# Fitting a nanobody to a bacterial calcium-binding protein

The site on this bacterial calcium-binding protein posed a mixed chemical problem: a helical surface of small and nonpolar residues lay beside acidic and basic side chains. A binder had to cover the first without leaving the charges buried and unpaired.

Target sequence: MPQLVHTPNSQLAGLFTMMEDNLRLPFETEIFGLKVTVERIDLTEGDEIVAVCKRSGKRQKVPILDLSLPSPPPEGAEWIAAYRYWRRGLQ

Starting nanobody: EVQLVESGGGLVQPGGSLTLSCAASGSISSFRRMAWYRQAPGKKRELVAGIFSDGRTFYMDSVKGRFTISRDNAKNSVYLQMNSLRAEDTAVYYCAAKKPLGDSIESYWGQGTLVTVSS

Backbone model:
Amino acid sequence: MPQLVHTPNSQLAGLFTMMEDNLRLPFETEIFGLKVTVERIDLTEGDEIVAVCKRSGKRQKVPILDLSLPSPPPEGAEWIAAYRYWRRGLQ
Amino acid sequence: EVQLVESGGGLVQPGGSLTLSCAASGSISSFRRMAWYRQAPGKKRELVAGIFSDGRTFYMDSVKGRFTISRDNAKNSVYLQMNSLRAEDTAVYYCAAKKPLGDSIESYWGQGTLVTVSS
Repeated sequence: MPQLVHTPNSQLAGLFTMMEDNLRLPFETEIFGLKVTVERIDLTEGDEIVAVCKRSGKRQKVPILDLSLPSPPPEGAEWIAAYRYWRRGLQ
Repeated sequence: EVQLVESGGGLVQPGGSLTLSCAASGSISSFRRMAWYRQAPGKKRELVAGIFSDGRTFYMDSVKGRFTISRDNAKNSVYLQMNSLRAEDTAVYYCAAKKPLGDSIESYWGQGTLVTVSS
């Protein structure tokens, strides 16, 4: 049966794409007091949006909802808020 | 280095159908995502639909139920089947791709194909 337009997987893929298109990258923030650069975002096979963070030449993936946003937040950060809201609705 | 070429645009009456194609010069299995965007005169470019490497698809609300995105990895092509076309679907349609390249992700865009929906 063809996939209807409003499923959780379709909504997540769309949310990620809107976030990727609109979130100003890169931006700097802190993780546990350590300065990192968020260079891009990615959508994992585990249905999670992650930030690809760089510090001292090394990269690691961090769930984007675990990031503290800088003040002021980057352009497009409303899509992070939309994702947080959407995820709460699925729990 | 990667080229995307759209085709299949044209003039069609409201309620009609068109199939857009996007041919890539390389293997589309290497792309994280391919998507269709459109730009109507005087408006900014907007996302229409996309398909991820794992087969997951999505559609913007304005086209849900009318458009279907699909891919054929053997032909290195992505398609947009557009049904029940309306005047507001008139736009230049662009194919775009995101490809991982080392530590970065690269964006590629086609030249666009014009779709006109008019009586």

All structures and binding effects here were computed, not measured. Numbering is sequential along each chain and follows no antibody scheme.

Initially, the binder's CDR2 loop lay against the target helix around Ala13, while CDR1 and CDR3 formed salt bridges nearby. Each variant was compared with its parent, the best design so far, and only improvements were carried forward.

## 1. p.Arg32Trp/p.Phe52Met

In terms of predicted binding, p.Arg32Trp/p.Phe52Met was a step backward. Binder Arg32 had touched target Phe16 and paired with Glu20 and Asp42, whereas tryptophan found no steady partner. Binder Met52 kept target Ala13 and Phe16 but lost Leu43. New salt bridges elsewhere apparently did not compensate.

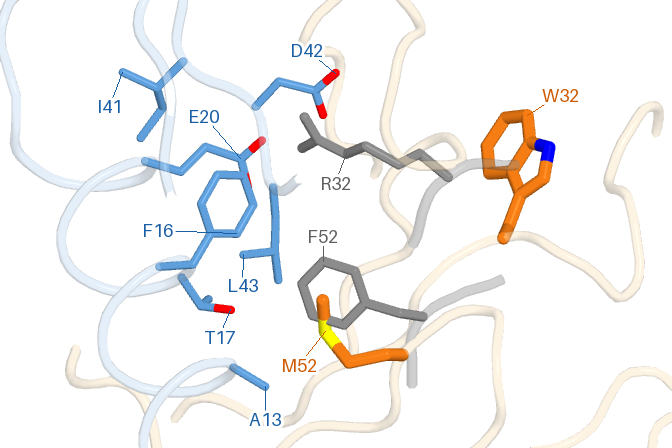
Mutations p.Arg32Trp/p.Phe52Met, with old side chains gray, new ones orange and target residues, including Phe16, Glu20 and Asp42, blue. Throughout, dashed lines are the polar contacts of just the one model drawn; the text follows the consensus of the predictions, so the two can differ.

## 2. p.Arg56Tyr/p.Phe58Ser

Predicted affinity after p.Arg56Tyr/p.Phe58Ser was greatly reduced, and no reliable pose emerged. Binder Arg56 had paired with target Asp47, while binder Phe58 had covered target Ser10, Ala13, Gly14 and Thr17. Serine was probably too small to replace that ring, though neither mutation was tested alone.

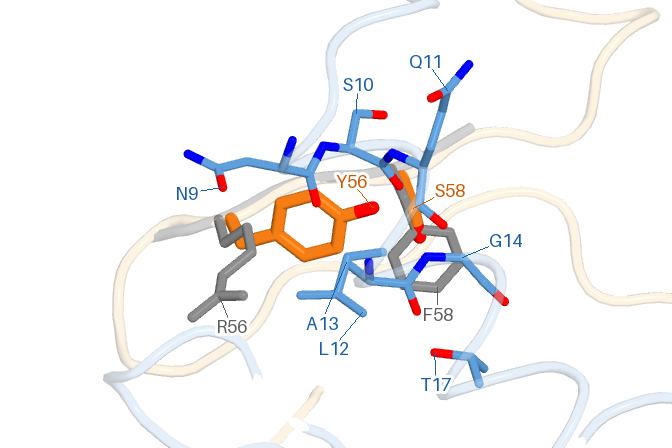
Mutations p.Arg56Tyr/p.Phe58Ser, overlaid on the parent's pose near target Asn9 and Gly14.

## 3. p.Arg56Val/p.Pro100Arg

Once p.Arg56Val/p.Pro100Arg was made, the nanobody was predicted to bind better. Binder Val56 kept target Asn9 but gave up Leu43 and Asp47. Binder Arg100 formed a salt bridge with target Asp42, where proline had made no lasting contact. Either mutation could have helped, and both entered the new parent.

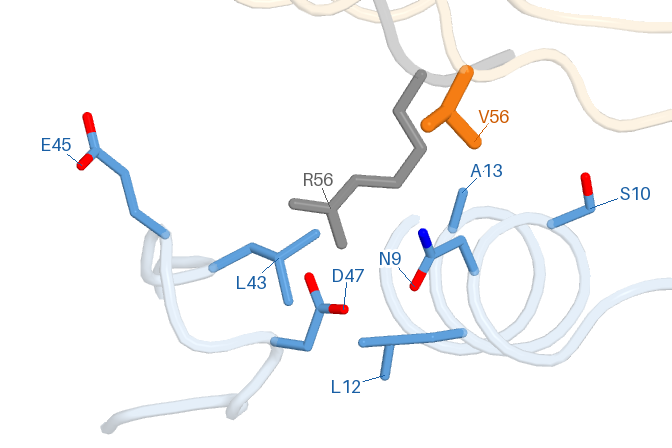
Mutation p.Arg56Val beside target Asn9, Leu43 and Asp47.

## 4. p.Phe52Glu

The p.Phe52Glu variant's modelled grip was far looser, with no dependable placement on the target. Binder Phe52 had rested against target Ala13 and Phe16. Burying a carboxylate on that nonpolar patch would probably strip away its water without supplying a partner.

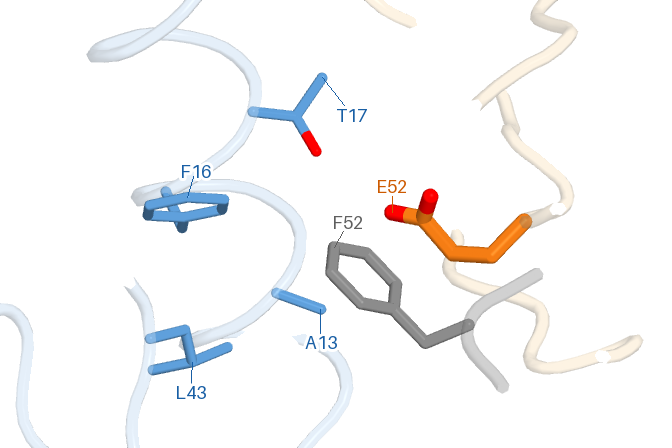
Mutation p.Phe52Glu beside target Ala13 and Phe16.

## 5. p.Val56Ile/p.Ile105Val

With p.Val56Ile/p.Ile105Val, predicted binding held steady. Binder residue 56 still touched target Asn9, and binder residue 105 still touched target Arg40. Adding one carbon and removing another preserved the same partners, and the parent was retained.

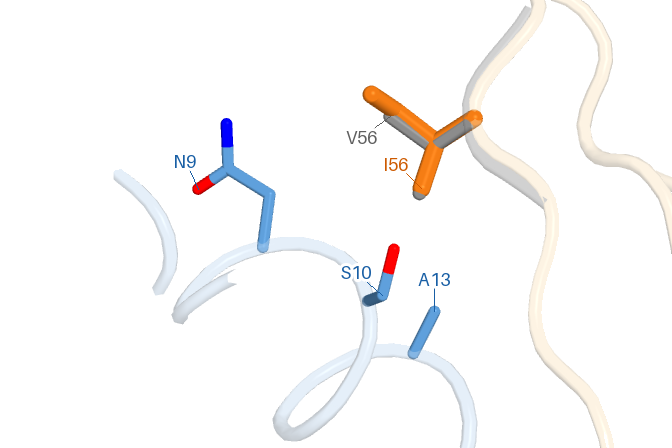
Mutation p.Val56Ile near target Asn9 and Ser10.

## 6. p.Phe52Leu/p.Arg100Lys

Edited by p.Phe52Leu/p.Arg100Lys, the nanobody was expected to bind less strongly. Binder Lys100 preserved the bridge to target Asp42, but binder Leu52 reached only target Ala13, losing Phe16. That lost packing may have outweighed the new contacts made by binder Arg33.

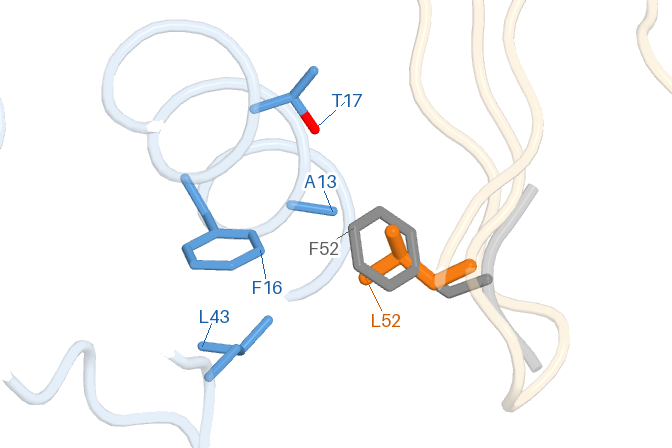
Mutation p.Phe52Leu near target Ala13 and Phe16.

## 7. p.Val56His/p.Phe58Tyr

For computed binding, p.Val56His/p.Phe58Tyr was a large step backward. The complex could not be modelled with confidence. Binder Val56 had touched target Asn9, and binder Phe58 had lain over target Ala13, Gly14 and Thr17. Either the bulkier histidine or the added hydroxyl might have disturbed this close fit.

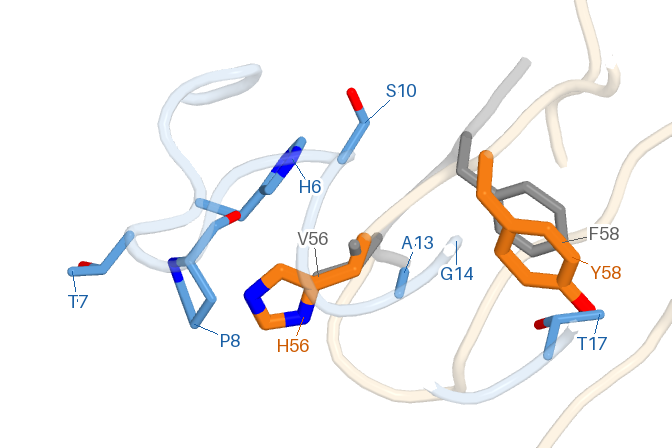
Mutations p.Val56His/p.Phe58Tyr beside target Ser10, Gly14 and Thr17.

## 8. p.Tyr59Ala/p.Arg100Pro

Predicted affinity after p.Tyr59Ala/p.Arg100Pro was essentially unchanged, so the parent stayed. Binder Tyr59 had only grazed target Gln3. Proline removed the bridge to target Asp42, while binder Met60 gained contact with target Met18. The bridge therefore seemed dispensable, at least in this combination.

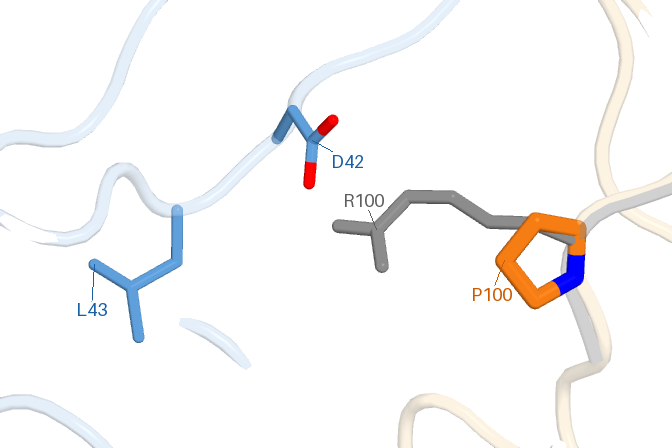
Mutation p.Arg100Pro near target Asp42 and Leu43.

## 9. p.Phe52Leu/p.Arg100Gly

Once p.Phe52Leu/p.Arg100Gly was made, the nanobody was predicted to bind far worse. Binder Leu52 and Arg32 both lost target Phe16, and glycine could not pair with target Asp42. The drop exceeded that of variant 6, yet proline had been tolerated at position 100, so glycine's flexibility may have added to the cost.

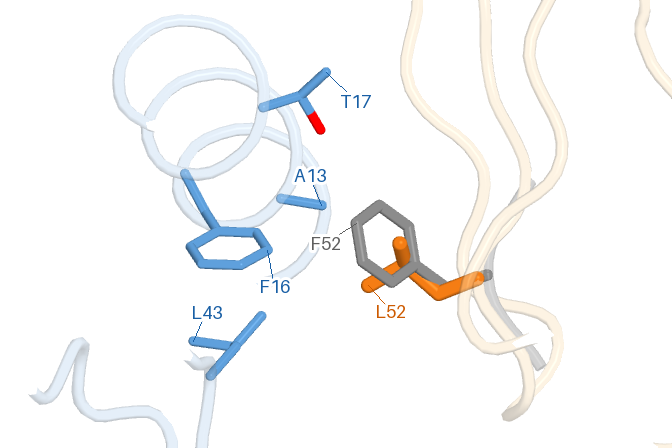
Mutation p.Phe52Leu with target Ala13, Phe16 and Thr17.

## 10. p.Arg32Tyr

The p.Arg32Tyr variant's modelled grip was tighter, making it the new parent. Binder Tyr32 traded arginine's salt bridges and its contact with target Phe16 for a hydrogen bond to target Glu20. Neighbouring binder Arg33 now bridged to that glutamate and hydrogen-bonded to target Thr17. This single mutation plausibly let the two residues share the acidic site more favorably.

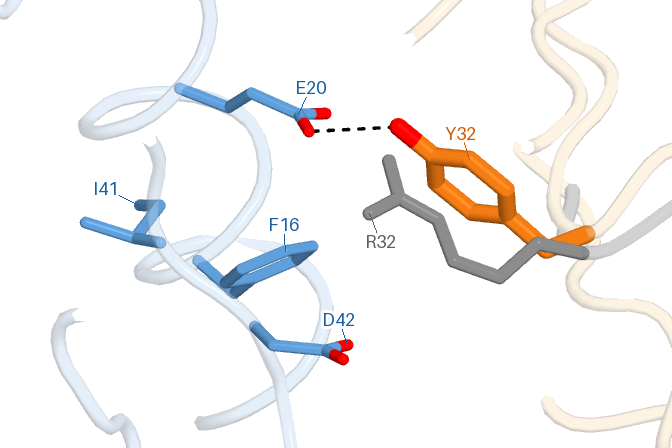
Mutation p.Arg32Tyr beside target Phe16, Glu20 and Asp42.

## 11. p.Phe52His/p.Asp103Ile

With p.Phe52His/p.Asp103Ile, predicted binding weakened sharply, leaving no trustworthy pose. Histidine put a polar ring where the binder had covered target Ala13 and Phe16. Isoleucine removed the charge that had paired binder Asp103 with target Arg59. Either could have been responsible.

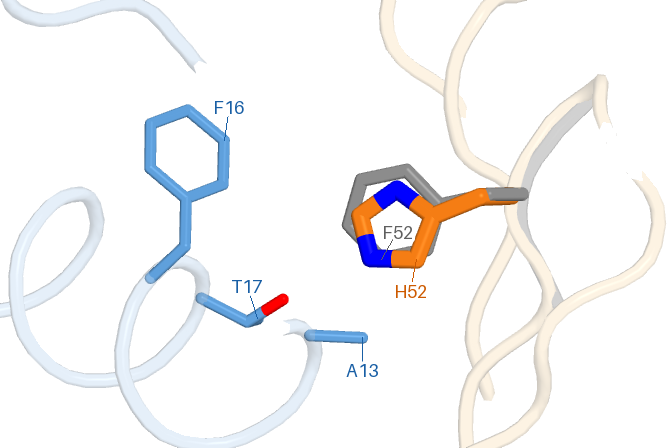
Mutation p.Phe52His, overlaid on the parent's pose near target Ala13 and Phe16.

## 12. p.Phe58Ser/p.Asp103Tyr

Edited by p.Phe58Ser/p.Asp103Tyr, the nanobody was expected to bind much less strongly. Its position became uncertain. It lacked both the ring that had covered target Gly14 and the carboxylate that had faced target Arg59, so two separate footholds were probably affected.

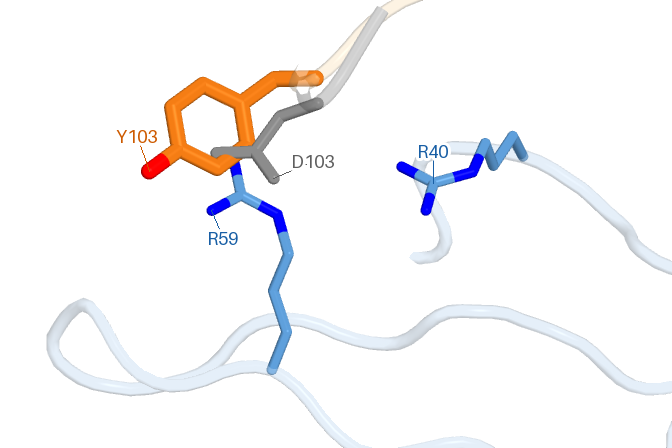
Mutation p.Asp103Tyr, overlaid on the parent's pose near target Arg40 and Arg59.

## 13. p.Phe58Thr/p.Asp103Lys

In terms of predicted binding, p.Phe58Thr/p.Asp103Lys was a major setback, again without a credible pose. Threonine offered less surface to the target helix, and lysine may have been repelled by target Arg40 and Arg59. Their effects could not be separated.

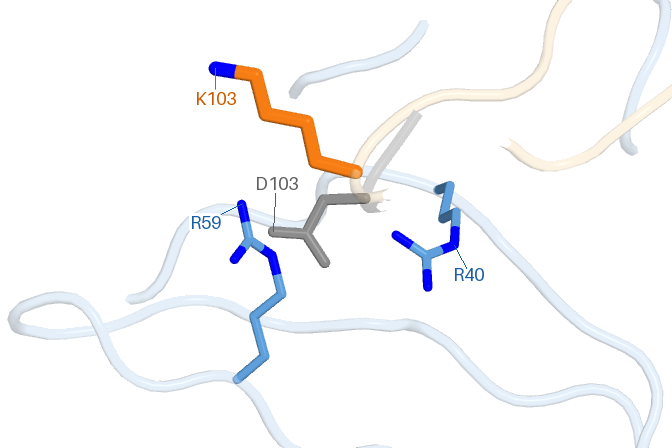
Mutation p.Asp103Lys, overlaid on the parent's pose beside target Arg40 and Arg59.

## 14. p.Phe52Met/p.Thr57Leu

Predicted affinity after p.Phe52Met/p.Thr57Leu improved, and both mutations were carried forward. Binder Met52 retained target Ala13 and Phe16, while binder Leu57 kept the backbone hydrogen bond to target Ser10. The gains lay elsewhere: binder Tyr32 met target Phe16, binder Val56 met target Ser10, and binder Lys98 paired with target Glu20.

The pair may have let the interface settle more closely. Methionine had also appeared in variant 1, which suggests that its companion mutation or the earlier parent mattered there.

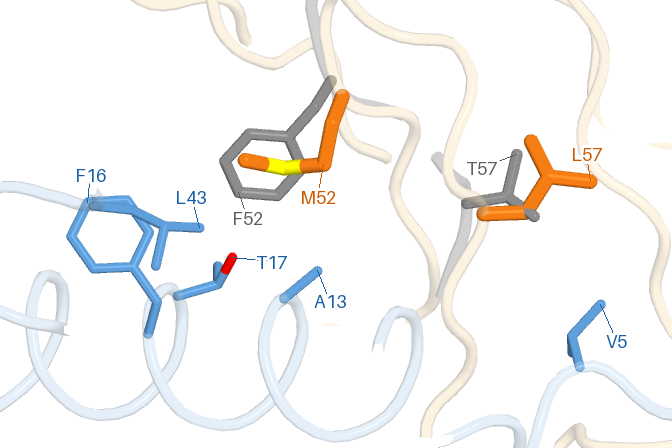
Mutations p.Phe52Met/p.Thr57Leu near target Val5, Ala13 and Phe16.

## 15. p.Tyr32Val/p.Lys98His

Once p.Tyr32Val/p.Lys98His was made, the nanobody was predicted to bind far worse and could not be placed reliably. Binder Tyr32 and Lys98 had both engaged target Glu20. Valine has no hydroxyl, and histidine is shorter than lysine and mostly neutral, so that acid probably lost both partners.

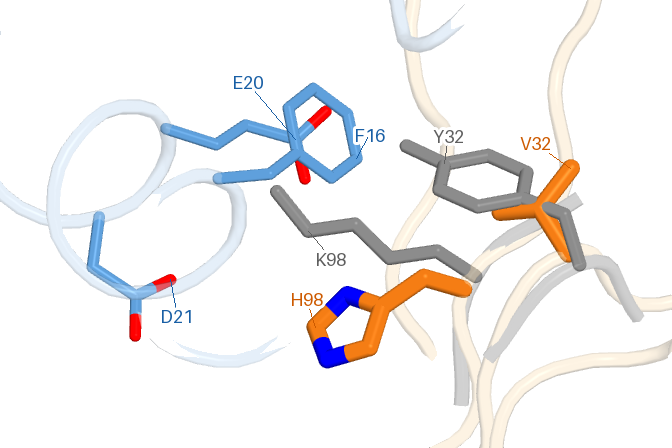
Mutations p.Tyr32Val/p.Lys98His, overlaid on the parent's pose near target Phe16, Glu20 and Asp21.

## 16. p.Tyr32Phe/p.Val56Leu

The p.Tyr32Phe/p.Val56Leu variant's computed grip was much looser. Binder Phe32 lost the hydrogen bond and only brushed target Phe16 and Glu20, while binder Met52 also lost target Phe16. Binder Leu56 kept valine's partners, which points toward the missing hydroxyl without proving it responsible.

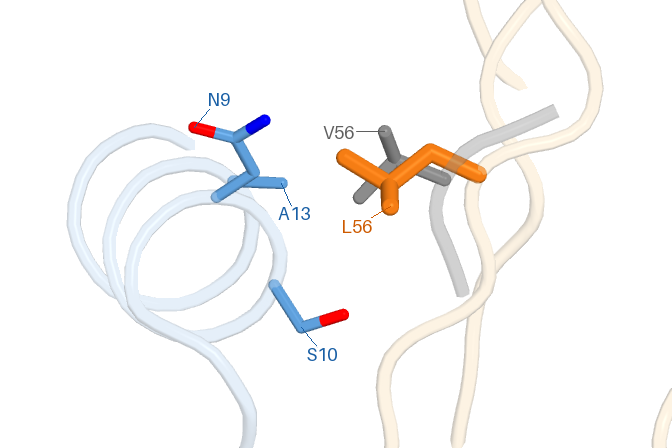
Mutation p.Val56Leu beside target Asn9 and Ser10.

## 17. p.Lys98Glu

With p.Lys98Glu, predicted binding weakened greatly. The salt bridge to target Glu20 vanished, and the binder adopted a different pose in which its Glu98 merely grazed the target's Phe32. Repulsion from target Glu20 probably disfavored the original arrangement.

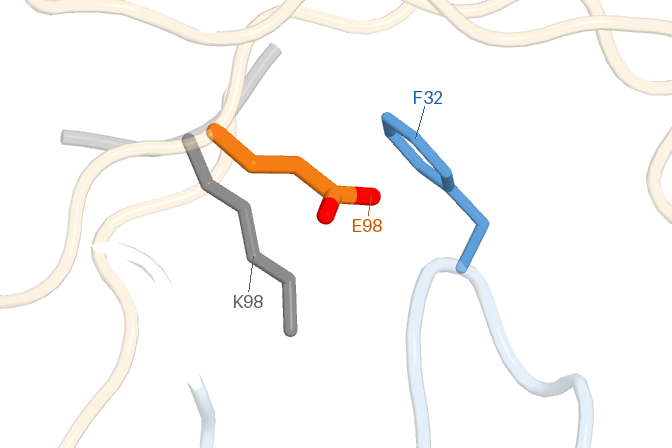
Mutation p.Lys98Glu near target Phe32, with the parent overlaid on the new pose.

## What this target wants from a binder

Variant 14 was the best design, carrying p.Arg32Tyr/p.Phe52Met/p.Arg56Val/p.Thr57Leu/p.Pro100Arg. It was predicted to bind far better than the start, with a confidently modelled interface.

Final sequence: EVQLVESGGGLVQPGGSLTLSCAASGSISSFYRMAWYRQAPGKKRELVAGIMSDGVLFYMDSVKGRFTISRDNAKNSVYLQMNSLRAEDTAVYYCAAKKRLGDSIESYWGQGTLVTVSS

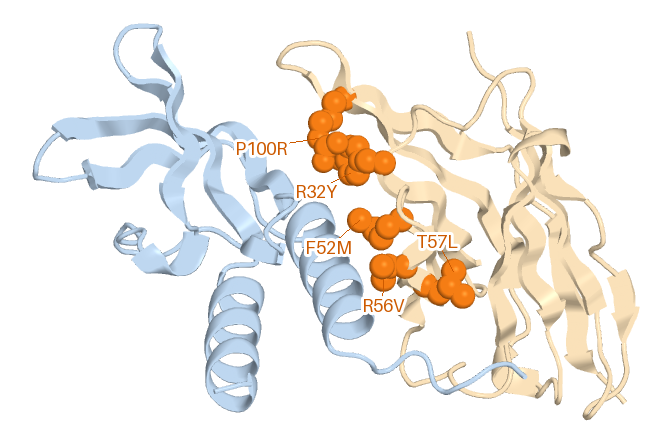
The final complex, with the target pale blue, the binder pale orange and side chains that differ from the start as orange spheres.

The predictions favored nonpolar cover for the target helix: binder Phe58 over target Ala13, Gly14 and Thr17, methionine or phenylalanine at binder position 52 to reach target Phe16, and valine or isoleucine at binder position 56. Around target Glu20, they favored the binder's Tyr32 hydroxyl and its positive Arg33 and Lys98. Binder Asp103 complemented target Arg59, although it was never mutated alone, whereas the bridge from binder Arg100 appeared optional.

The predictions disfavored acids at binder positions 52 and 98 most directly. On the evidence of paired mutations, they also argued against leucine or histidine at 52, tryptophan, valine or phenylalanine at 32, and every tested replacement of Phe58 or Asp103.